The starting design is an antibody Fv that lies across a strand and the neighbouring helices and loops of its target, lactoylglutathione lyase from the pseudomallei group.

Target sequence: MRLLHTMLRVGDLDRSIKFYTELLGMKLLRRQDYPDGKFTLAFVGYGDERDHTVIELTHNWDTKSYELGTGFGHLALEVEDAYKACEQIKAQGGKVTREAGPMKHGTTVIAFVEDPDGYKIEFIQRNAH

Starting design: VH: QVQLVQSGAEVKKPGASVKVSCKASGYTFLNSQINWVRQAPGQGLEWMGDIIIEYDSTQYDKKFQGRVTMTRDTSISTAYMELSRLRSDDTAVYYCARPDGSLFTADGMDVWGQGTTVTVSS VL: DIQMTQSPSFLSASVGDRVTITCRASQGVYDLLAWYQQKPEKAPKRLIYAADYLQSGVPSRFSGSGSGTEFTLTISSLQPEDFATYYCQQYYKAPYTFGQGTKLEIK

Computed backbone of the complex, before any changes:
């Protein structure tokens, strides 16, 4: 078994594609309209879906926003420099909910940001060694 | 191995219809889509439409809208393309093709059928 | 509809040459672009997908680059078996249009 993707419902597909590709450096891997069901799927990630886990962005054509509830935690991305990643997010109008810095009881640098629909994303800084 | 095997060559008169079959093997047919692409003699590739197998959902290039019907029979893992009111400029090789495997859709077309030659002449 | 324009339409080259074929989209398609090789009386063969991912089993002398509206297929050292017609295709939005093709011939 392997994890193929995790799915996020989004209110504006082009806005979400732009966020994950331009701000987070992902690739748009595929996009498909399903007219009979009135939805579009887009898949974004850092590698080929055949051997990398990706994100599915699902846009229902009649829905502009979603209530996320209390059950969703976050997705985590490994980054080279969490401070720089947060600066880039802020520079383009994105939301940083926890500034980059060491974890309370460790040396690992983390940060939290939100995507355009409010899905939390944790940045975990890669060890230099 | 993943294969798409198409029906044999057809010769038709103007005004007739043709139905080309495309039998899939070596993967989960239900979780994929089939694209239809044609190529007139000495010409380039022309996308005609696709069918998303699980949903029986089709989209067609507007050039063929009203003349083309794409269907499938999941019990025999076979897709079909029917083109009606044929004219001489419909003479072409017709290909079925799919994106990668049962787990993915629309990443280009990695597997192609061998092609079906349709000749429309009086 | 998104129009795909290839350049050049025809190219004559020698074995060992570096060959570059370009493809321009009439609007942005991100990285949703494939390159195909077609030999006479054969079905097309996918070489590149997602603009720059090499299909398994395709020689490493083939490479793709570009994003958005401008894309390039490069053959770094042309081999006798590479004389064929090459097509780009966008698969961002239906209809999933092809470029008009580039015929690559031996000089």
């Amino acid at each position: 078994m392997r994890l193929l993707h995790t799915m996020l419902r989004v209110g504006d597909l082009d806005r979400s594609i732009k966020f994950y590709t331009e701000l987070l450096g992902m690739k748009l891997l595929r996009r498909q309209d399903y007219p009979d069901g009135k939805f579009t799927l887009a898949f974004v990630g850092y590698g080929d879906e055949r051997d990398h886990t990706v994100i599915e962005l699902t846009h229902n054509w009649d829905t502009k926003s979603y209530e996320l509830g209390t059950g969703f935690g976050h997705l985590a991305l490994e980054v080279e420099d969490a401070y720089k990643a947060c600066e880039q997010i802020k520079a383009q109008g994105g939301k940083v909910t926890r500034e980059a810095g060491p974890m309370k009881h460790g040396t690992t640098v983390i940060a939290f940001v939100e995507d355009p629909d409010g899905y939390k994303i944790e940045f975990i800084q890669r060890n230099a060694h | 191995q993943v294969q798409l095997v198409q029906s044999g060559a057809e010769v038709k008169k103007p005004g007739a219809s043709v139905k080309v079959s495309c039998k899939a093997s070596g993967y989960t047919f239900l979780n994929s889509q089939i694209n239809w692409v044609r190529q007139a003699p000495g010409q380039g590739l022309e996308w005609m439409g696709d069918i998303i197998i699980e949903y029986d959902s089709t989209q067609y290039d507007k050039k063929f809208q009203g003349r083309v019907t794409m269907t499938r029979d999941t019990s025999i893992s076979t897709a079909y393309m029917e083109l009606s009111r044929l004219r001489s400029d419909d003479t072409a090789v017709y290909y079925c093709a799919r994106p990668d495997g049962s787990l993915f859709t629309a990443d280009g077309m990695d597997v192609w059928g061998q092609g079906t030659t349709v000749t429309v002449s009086s | 509809d998104i129009q795909m324009t290839q350049s050049p339409s025809f190219l004559s080259a020698s074995v060992g040459d570096r060959v570059t074929i370009t493809c321009r989209a009439s609007q942005g398609v991100y990285d949703l672009l494939a390159w195909y090789q077609q030999k006479p009386e054969k079905a097309p063969k996918r070489l590149i997908y997602a603009a720059d991912y090499l299909q398994s089993g395709v020689p490493s002398r083939f490479s793709g680059s570009g994003s958005g509206t401008e894309f390039t297929l490069t053959i770094s050292s042309l081999q006798p078996e590479d004389f064929a017609t090459y097509y780009c295709q966008q698969y961002y939005k239906a209809p999933y249009t092809f470029g008009q093709g580039t015929k690559l011939e031996i000089k």

All structures here are predicted, and each reported effect reflects a computed assessment of the interface, not a measurement. Numbering is sequential along each chain; binder residues carry VH or VL, and unprefixed residues are the target's.

The VL loops cover target K27 through R31, with VL D31 and VL D52 forming salt bridges to K27 and VL Y30, VL L32 and VL Y92 gathered around L28. Further along, CDR-H2 meets Q32, Y34 and D36, while CDR-H3 reaches R30, E49 and R50. Each variant is built on the incumbent, the best design so far.

## Variant 1: VH Q59M

VH Q59M replaces a CDR-H2 glutamine that only grazes target Q32. The modelled interface deteriorates sharply, and no reliable pose emerges. Methionine lacks the amide's hydrogen-bonding ability, but so faint a contact does not explain so large a loss.

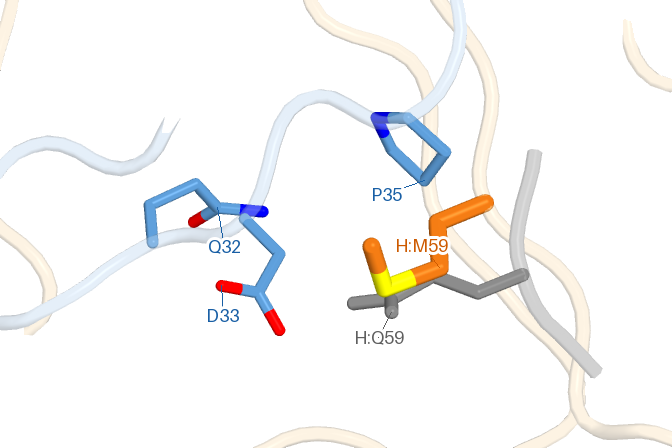
VH Q59M beside target Q32, D33 and P35, with the old side chain gray, the new one orange and target residues blue. Each close-up shows one of several predicted models, with close polar atoms joined by dashes; the description keeps to bonds found in a majority of the models.

## Variant 2: VL A50E

In CDR-L2, VL A50E changes an alanine that makes a backbone hydrogen bond with target K27. The variant ranks far lower and cannot be placed with confidence. Although glutamate could pair with lysine, it may lack room here or crowd the acids already around K27.

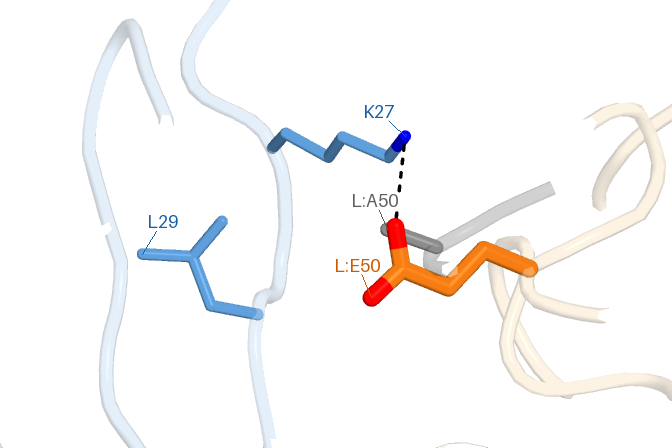
VL A50E with target K27 and L29.

## Variant 3: VL Y92L/Y96W

VL Y92L/Y96W alters CDR-L3, where VL Y92 rests against target L28 and R31, with a backbone hydrogen bond to the latter, and VL Y96 hydrogen-bonds to Q32. The pair underperforms heavily in silico, leaving the pose uncertain. Leucine gives up a flat ring and tryptophan trades a hydroxyl for bulk; either could be responsible.

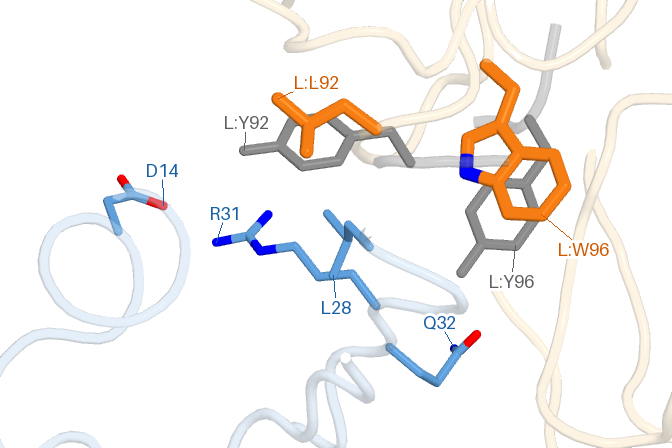
VL Y92L/Y96W among target D14, L28, R31 and Q32.

## Variant 4: VH T105I, VL D31S

VH T105I removes a CDR-H3 threonine hydrogen-bonded to target R30, and VL D31S removes a CDR-L1 aspartate paired with K27. This design ranks far below the start, which remains the incumbent. There is no dependable pose, but isoleucine has no hydroxyl and serine no charge, so lost polar pairing is a plausible cause.

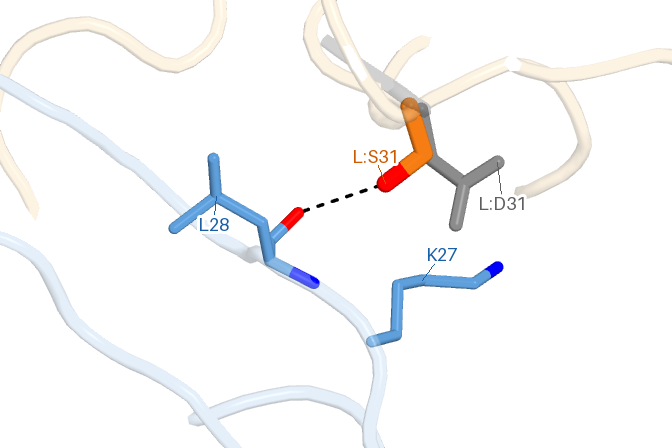
VL D31S next to target K27 and L28.

## Variant 5: VH L103R

VH L103R puts arginine in place of a CDR-H3 leucine that brushes target L4 and R30. The modelled interface improves, and this becomes the incumbent. VH R103 makes a backbone hydrogen bond with R30, while VH D107 loses its salt bridge to R50, and packing loosens between VH D100 and R50 and between VL D31 and K27. The gain may come from a resettled loop, since two arginines offer no charge attraction.

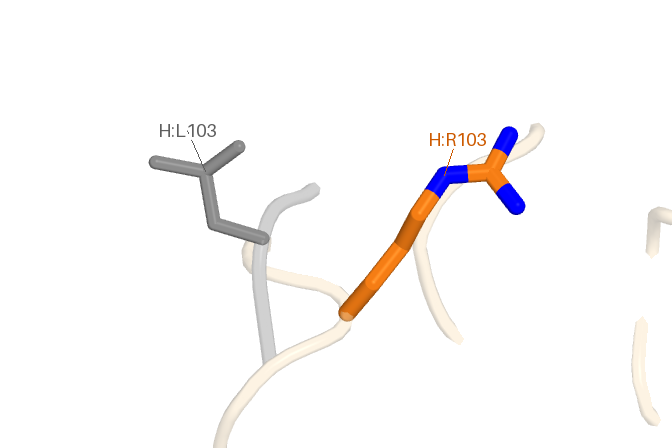
VH L103R, with the old binder laid onto the new pose and no target residue near enough to draw.

## Variant 6: VH S57D/D100E/R103L/A106S

VH S57D/D100E/R103L/A106S changes a serine at the edge of target Y34 and D36, an aspartate paired with R50, and the arginine and alanine that contact R30. The result ranks much lower, without a trustworthy pose. Undoing the arginine probably costs something, and an acid near D36 may be repelled, but the effects cannot be separated.

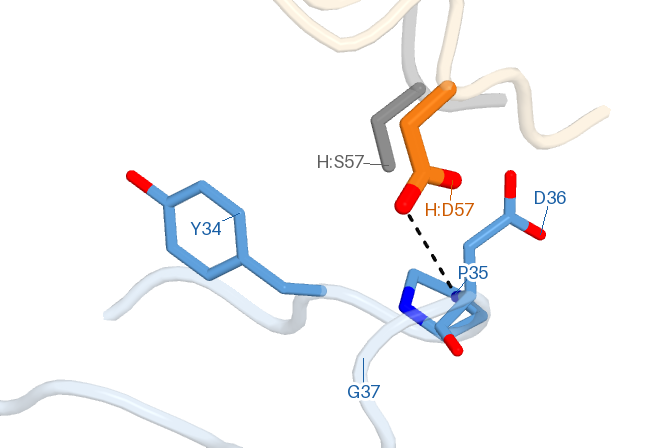
VH S57D near target Y34, P35, D36 and G37.

## Variant 7: VH R103K, VL Y92A

VH R103K keeps the positive charge of the residue bonded to target R30. VL Y92A strips away a tyrosine that lies against L28 and R31 and, in this incumbent, hydrogen-bonds to D14. Together they underperform badly in silico, and the placement is unresolved. Alanine cannot cover the ring's surface, which makes it a likely contributor, though the lysine is not cleared.

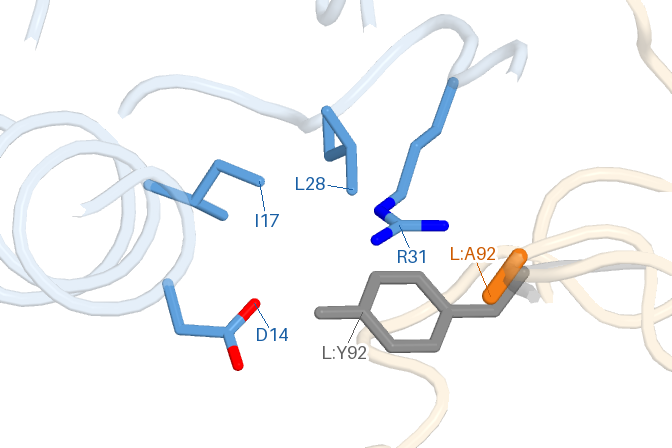
VL Y92A with target D14, I17, L28 and R31.

## Variant 8: VH F104N, VL K93R

VH F104N replaces a ring touching target L4 and E49, while VL K93R replaces a lysine lying against the similarly charged R31. The variant ranks lower. VH N104 only skims R30 and Y34, and VL R93 stays near R31's charge without the former packing. These losses may outweigh the closer contact that VL D31 gains with K27, and VL L32 with L29 and R30.

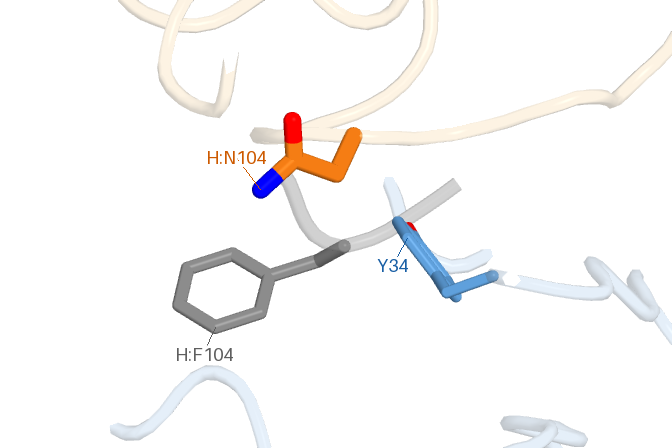
VH F104N near target Y34, with the old binder laid onto the new pose.

## Variant 9: VH I52Y/Q59R/T105E, VL Y30S

VH I52Y/Q59R/T105E changes an isoleucine seated on target Q32 and Y34, a glutamine grazing Q32, D33 and P35, and a threonine against R50. VL Y30S removes a ring covering I17, T21 and L28. The modelled interface deteriorates severely, with no credible pose. Crowding in CDR-H2 and lost hydrophobic cover in CDR-L1 are both possible, but neither is isolated.

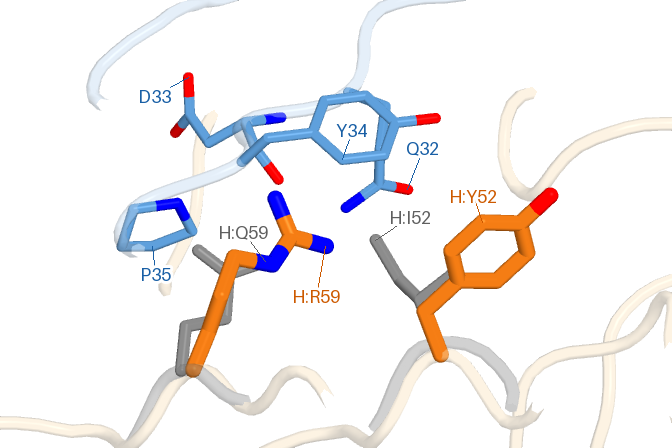
VH I52Y/Q59R by target Q32, D33, Y34 and P35, with the variant laid onto the earlier design's pose.

## Variant 10: VH Q33K/S57M

VH Q33K/S57M exchanges a CDR-H1 glutamine hydrogen-bonded to target Q32 and the serine that scarcely reaches Y34 and D36. It outperforms the incumbent in silico, and both changes are carried forward.

VH K33 keeps the bond to Q32, and VH M57 now lies against Y34 and P35. A flexible, nonpolar side chain suits those rings and may explain the gain, though the lysine could share the credit. Elsewhere, VL D31 closes on K27 and hydrogen-bonds to the L28 backbone, and VL L32 meets L29, while VH F104 loses its packing with E49 and VL K93 with R31.

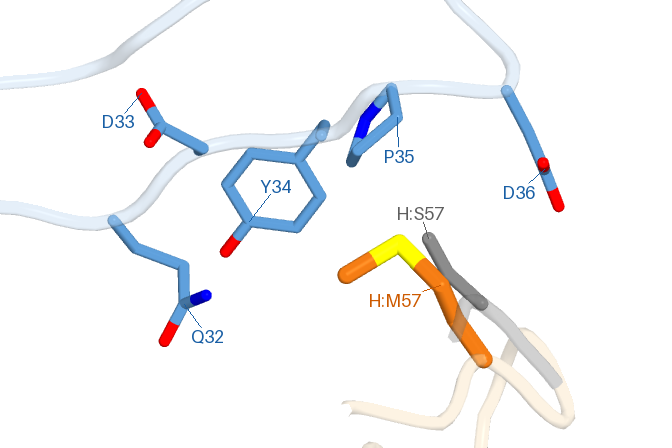
VH S57M alongside target Q32 through D36.

## Variant 11: VH G101F, VL D31E

VH G101F adds a ring at a CDR-H3 position with no consistent target contact. VL D31E lengthens the acid that engages both K27 and the L28 backbone. This combination ranks lower. VH F101 finds no stable partner, and VL E31 still touches K27 but loses the salt bridge and hydrogen bond, suggesting that the extra methylene misplaces its carboxylate. VL Y49 also loses packing with D48, and VL Y53 with G47.

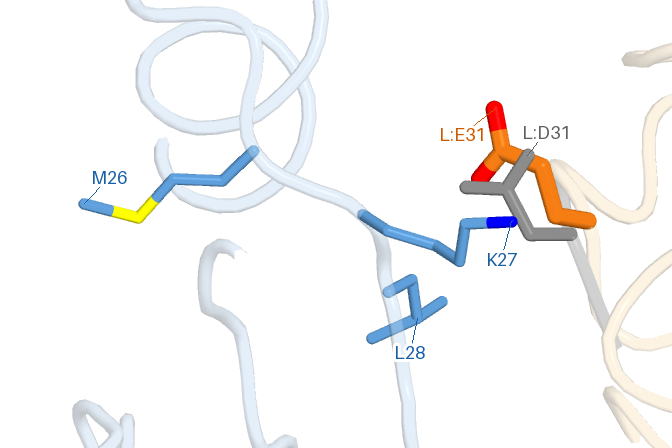
VL D31E beside target M26, K27 and L28.

## Variant 12: VH Y55L/D100E/G101F/F104R

VH Y55L/D100E/G101F/F104R replaces a tyrosine on target Y34, the aspartate paired with R50, the unengaged glycine and a phenylalanine against L4. The design ranks higher and becomes the incumbent with all four changes.

VH L55 preserves the contact with Y34, VH F101 lightly brushes R30 and E49, and neither VH E100 nor VH R104 holds a steady contact. These contacts do not explain the gain. Because VH G101F is tolerated here, VL D31E looks the likelier cause of the previous decline, although the backgrounds differ.

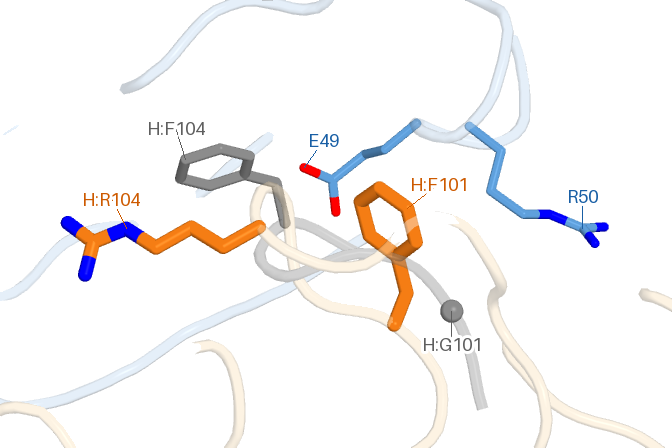
VH G101F/F104R with target E49 and R50, the old binder laid onto the new pose.

## Variant 13: VH M57D/R103L

VH M57D/R103L changes the methionine on target Y34 and P35 and an arginine that now only grazes R30. A steep drop in rank follows. VH L103 grazes R30 much as before, but VH D57 leaves the rings and sits against D36. Trading nonpolar contact for repulsion between acids is a likely cause, though reversing the earlier arginine change may contribute.

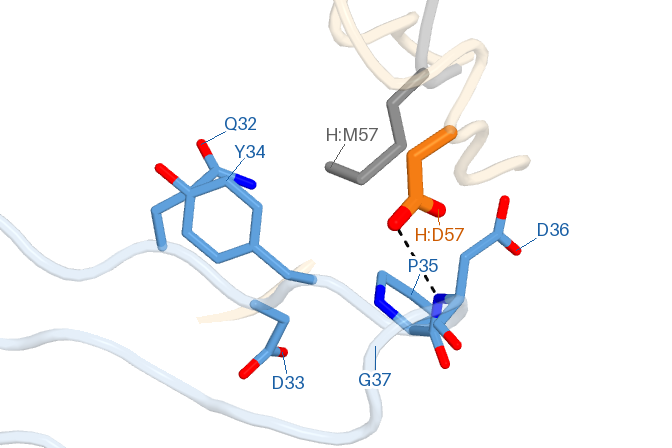
VH M57D alongside target Q32 through G37.

## Variant 14: VH I52T/L55G/F101N, VL Y53N

VH I52T/L55G/F101N shrinks the isoleucine on target Q32 and Y34, the leucine on Y34 and the ring near R30 and E49. VL Y53N replaces a tyrosine spanning K27, G47 and D48. The modelled interface deteriorates greatly.

Of the new residues, only VH T52 keeps a steady contact, with Y34. The binder shifts, moving VH M57 from P35 to F39 and separating VL Y30 from D14 and K18. Removing bulk from both chains probably leaves too little to hold the earlier orientation.

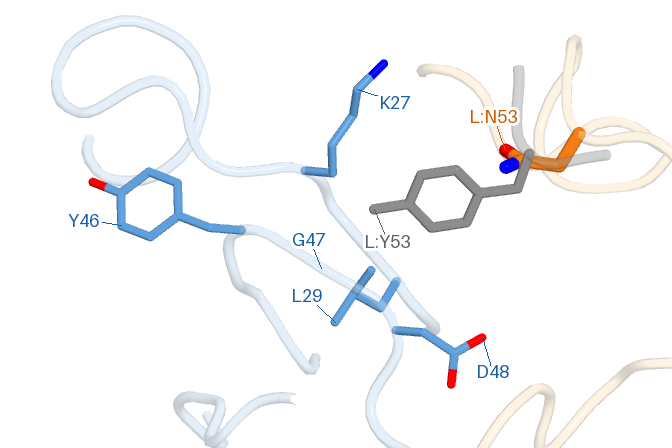
VL Y53N with target K27, L29, Y46, G47 and D48.

## Variant 15: VH M57V, VL D52Q

VH M57V shortens the side chain on target Y34 and P35, and VL D52Q neutralizes an acid paired with K27. In silico, the variant underperforms by a wide margin. VH V57 hardly reaches Y34, and VL Q52 only skims K27. As the pose moves, VH L55 leaves Y34 and VL Y30 leaves D14 and K18. Lost reach, lost charge or both could account for this.

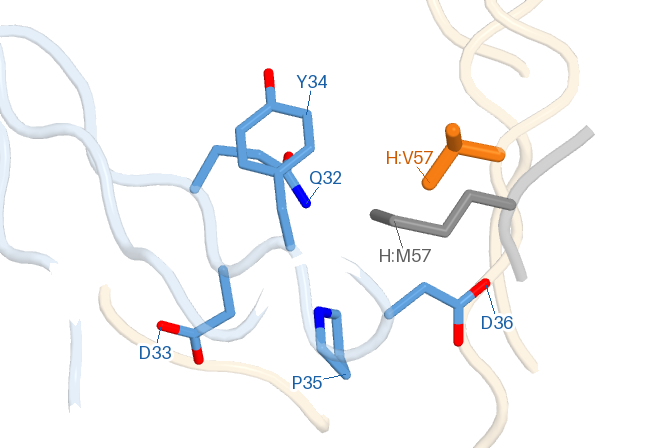
VH M57V near target Q32 through D36.

## Variant 16: VL Y92W

VL Y92W enlarges the ring that lies against target L28 and R31. It ranks below the incumbent. Tryptophan keeps those contacts and the backbone hydrogen bond to R31, and adds contact with I17, but VL Y49 loses its hydrogen bond to R50. The larger ring may nudge VL enough to trade a local gain for a distant loss.

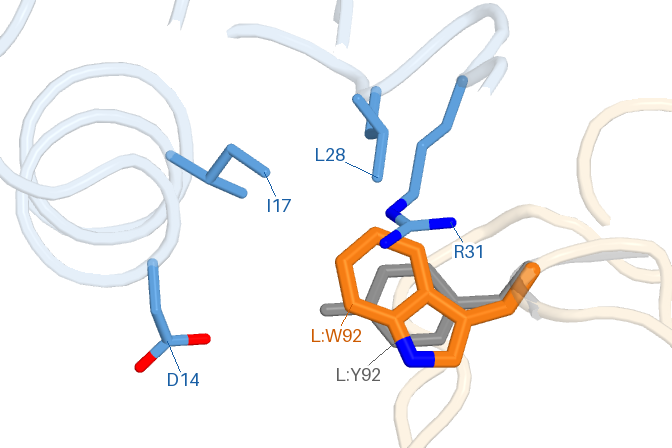
VL Y92W among target D14, I17, L28 and R31.

## Variant 17: VH L55P, VL A50Y/Y53T/Y92D

VH L55P replaces the leucine on target Y34. VL A50Y/Y53T/Y92D changes the alanine bonded to K27, the tyrosine across K27, G47 and D48, and the tyrosine on L28 and R31. The design ranks far lower, with no reliable placement, so the incumbent stands. A constrained backbone, crowding near K27 and the lost rings could each contribute.

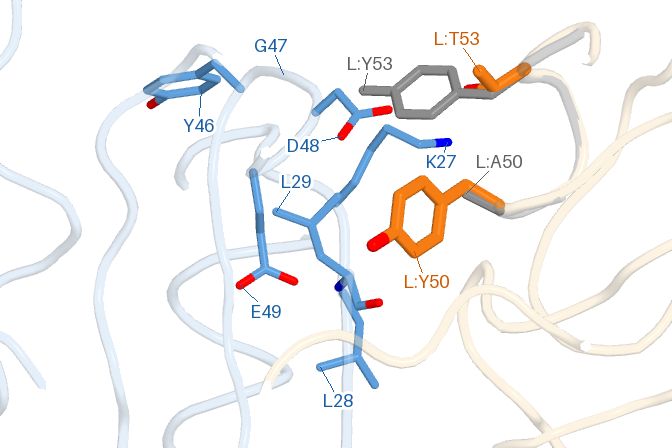
VL A50Y/Y53T near target K27 through L29 and Y46 through E49, with the variant laid onto the earlier design's pose.

## The final design and what the target wants

The best design is variant 12, which carries VH Q33K/Y55L/S57M/D100E/G101F/L103R/F104R and an unchanged VL. It ranks far above the start, and its interface is predicted with confidence.

Final design: VH: QVQLVQSGAEVKKPGASVKVSCKASGYTFLNSKINWVRQAPGQGLEWMGDIIIELDMTQYDKKFQGRVTMTRDTSISTAYMELSRLRSDDTAVYYCARPEFSRRTADGMDVWGQGTTVTVSS VL: DIQMTQSPSFLSASVGDRVTITCRASQGVYDLLAWYQQKPEKAPKRLIYAADYLQSGVPSRFSGSGSGTEFTLTISSLQPEDFATYYCQQYYKAPYTFGQGTKLEIK

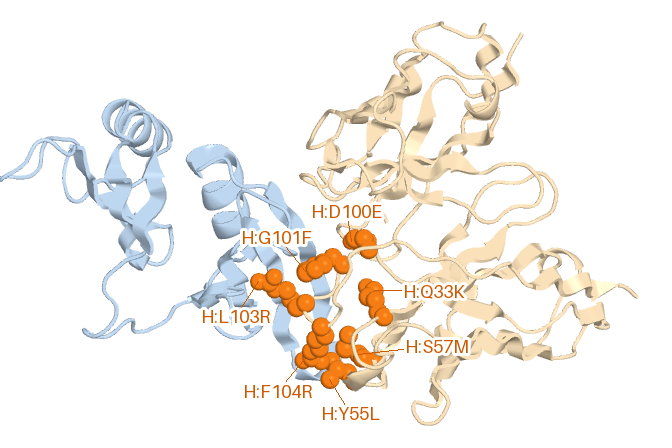
The whole final complex, with the target pale blue, the binder pale orange and side chains that differ from the start as orange spheres.

On VL, the predictions favor short acids at VL 31 and VL 52 around target K27, with a small residue at VL 50. They favor hydrophobic cover for L28 and its neighbours from VL Y30, VL L32 and VL Y92, where tyrosine outranks tryptophan. VL Y49 and VL Y53 supply hydrogen bonds and ring surface for the target loop from G47 to R50.

On VH, the favored arrangement has a hydrogen-bond partner for Q32 at VH 33 and nonpolar side chains at VH 52, VH 55 and VH 57 around Y34, the last long enough to reach P35. Glutamine outranks methionine at VH 59, and arginine outranks leucine at VH 103, although neither is a main contact in the final model.

The predictions argue against an acid at VH 57 near D36, against lengthening or neutralizing the acids around K27, and against replacing the VL interface tyrosines with smaller residues. Most of these changes come in combinations, so the overall pattern is firmer than the verdict on any one position.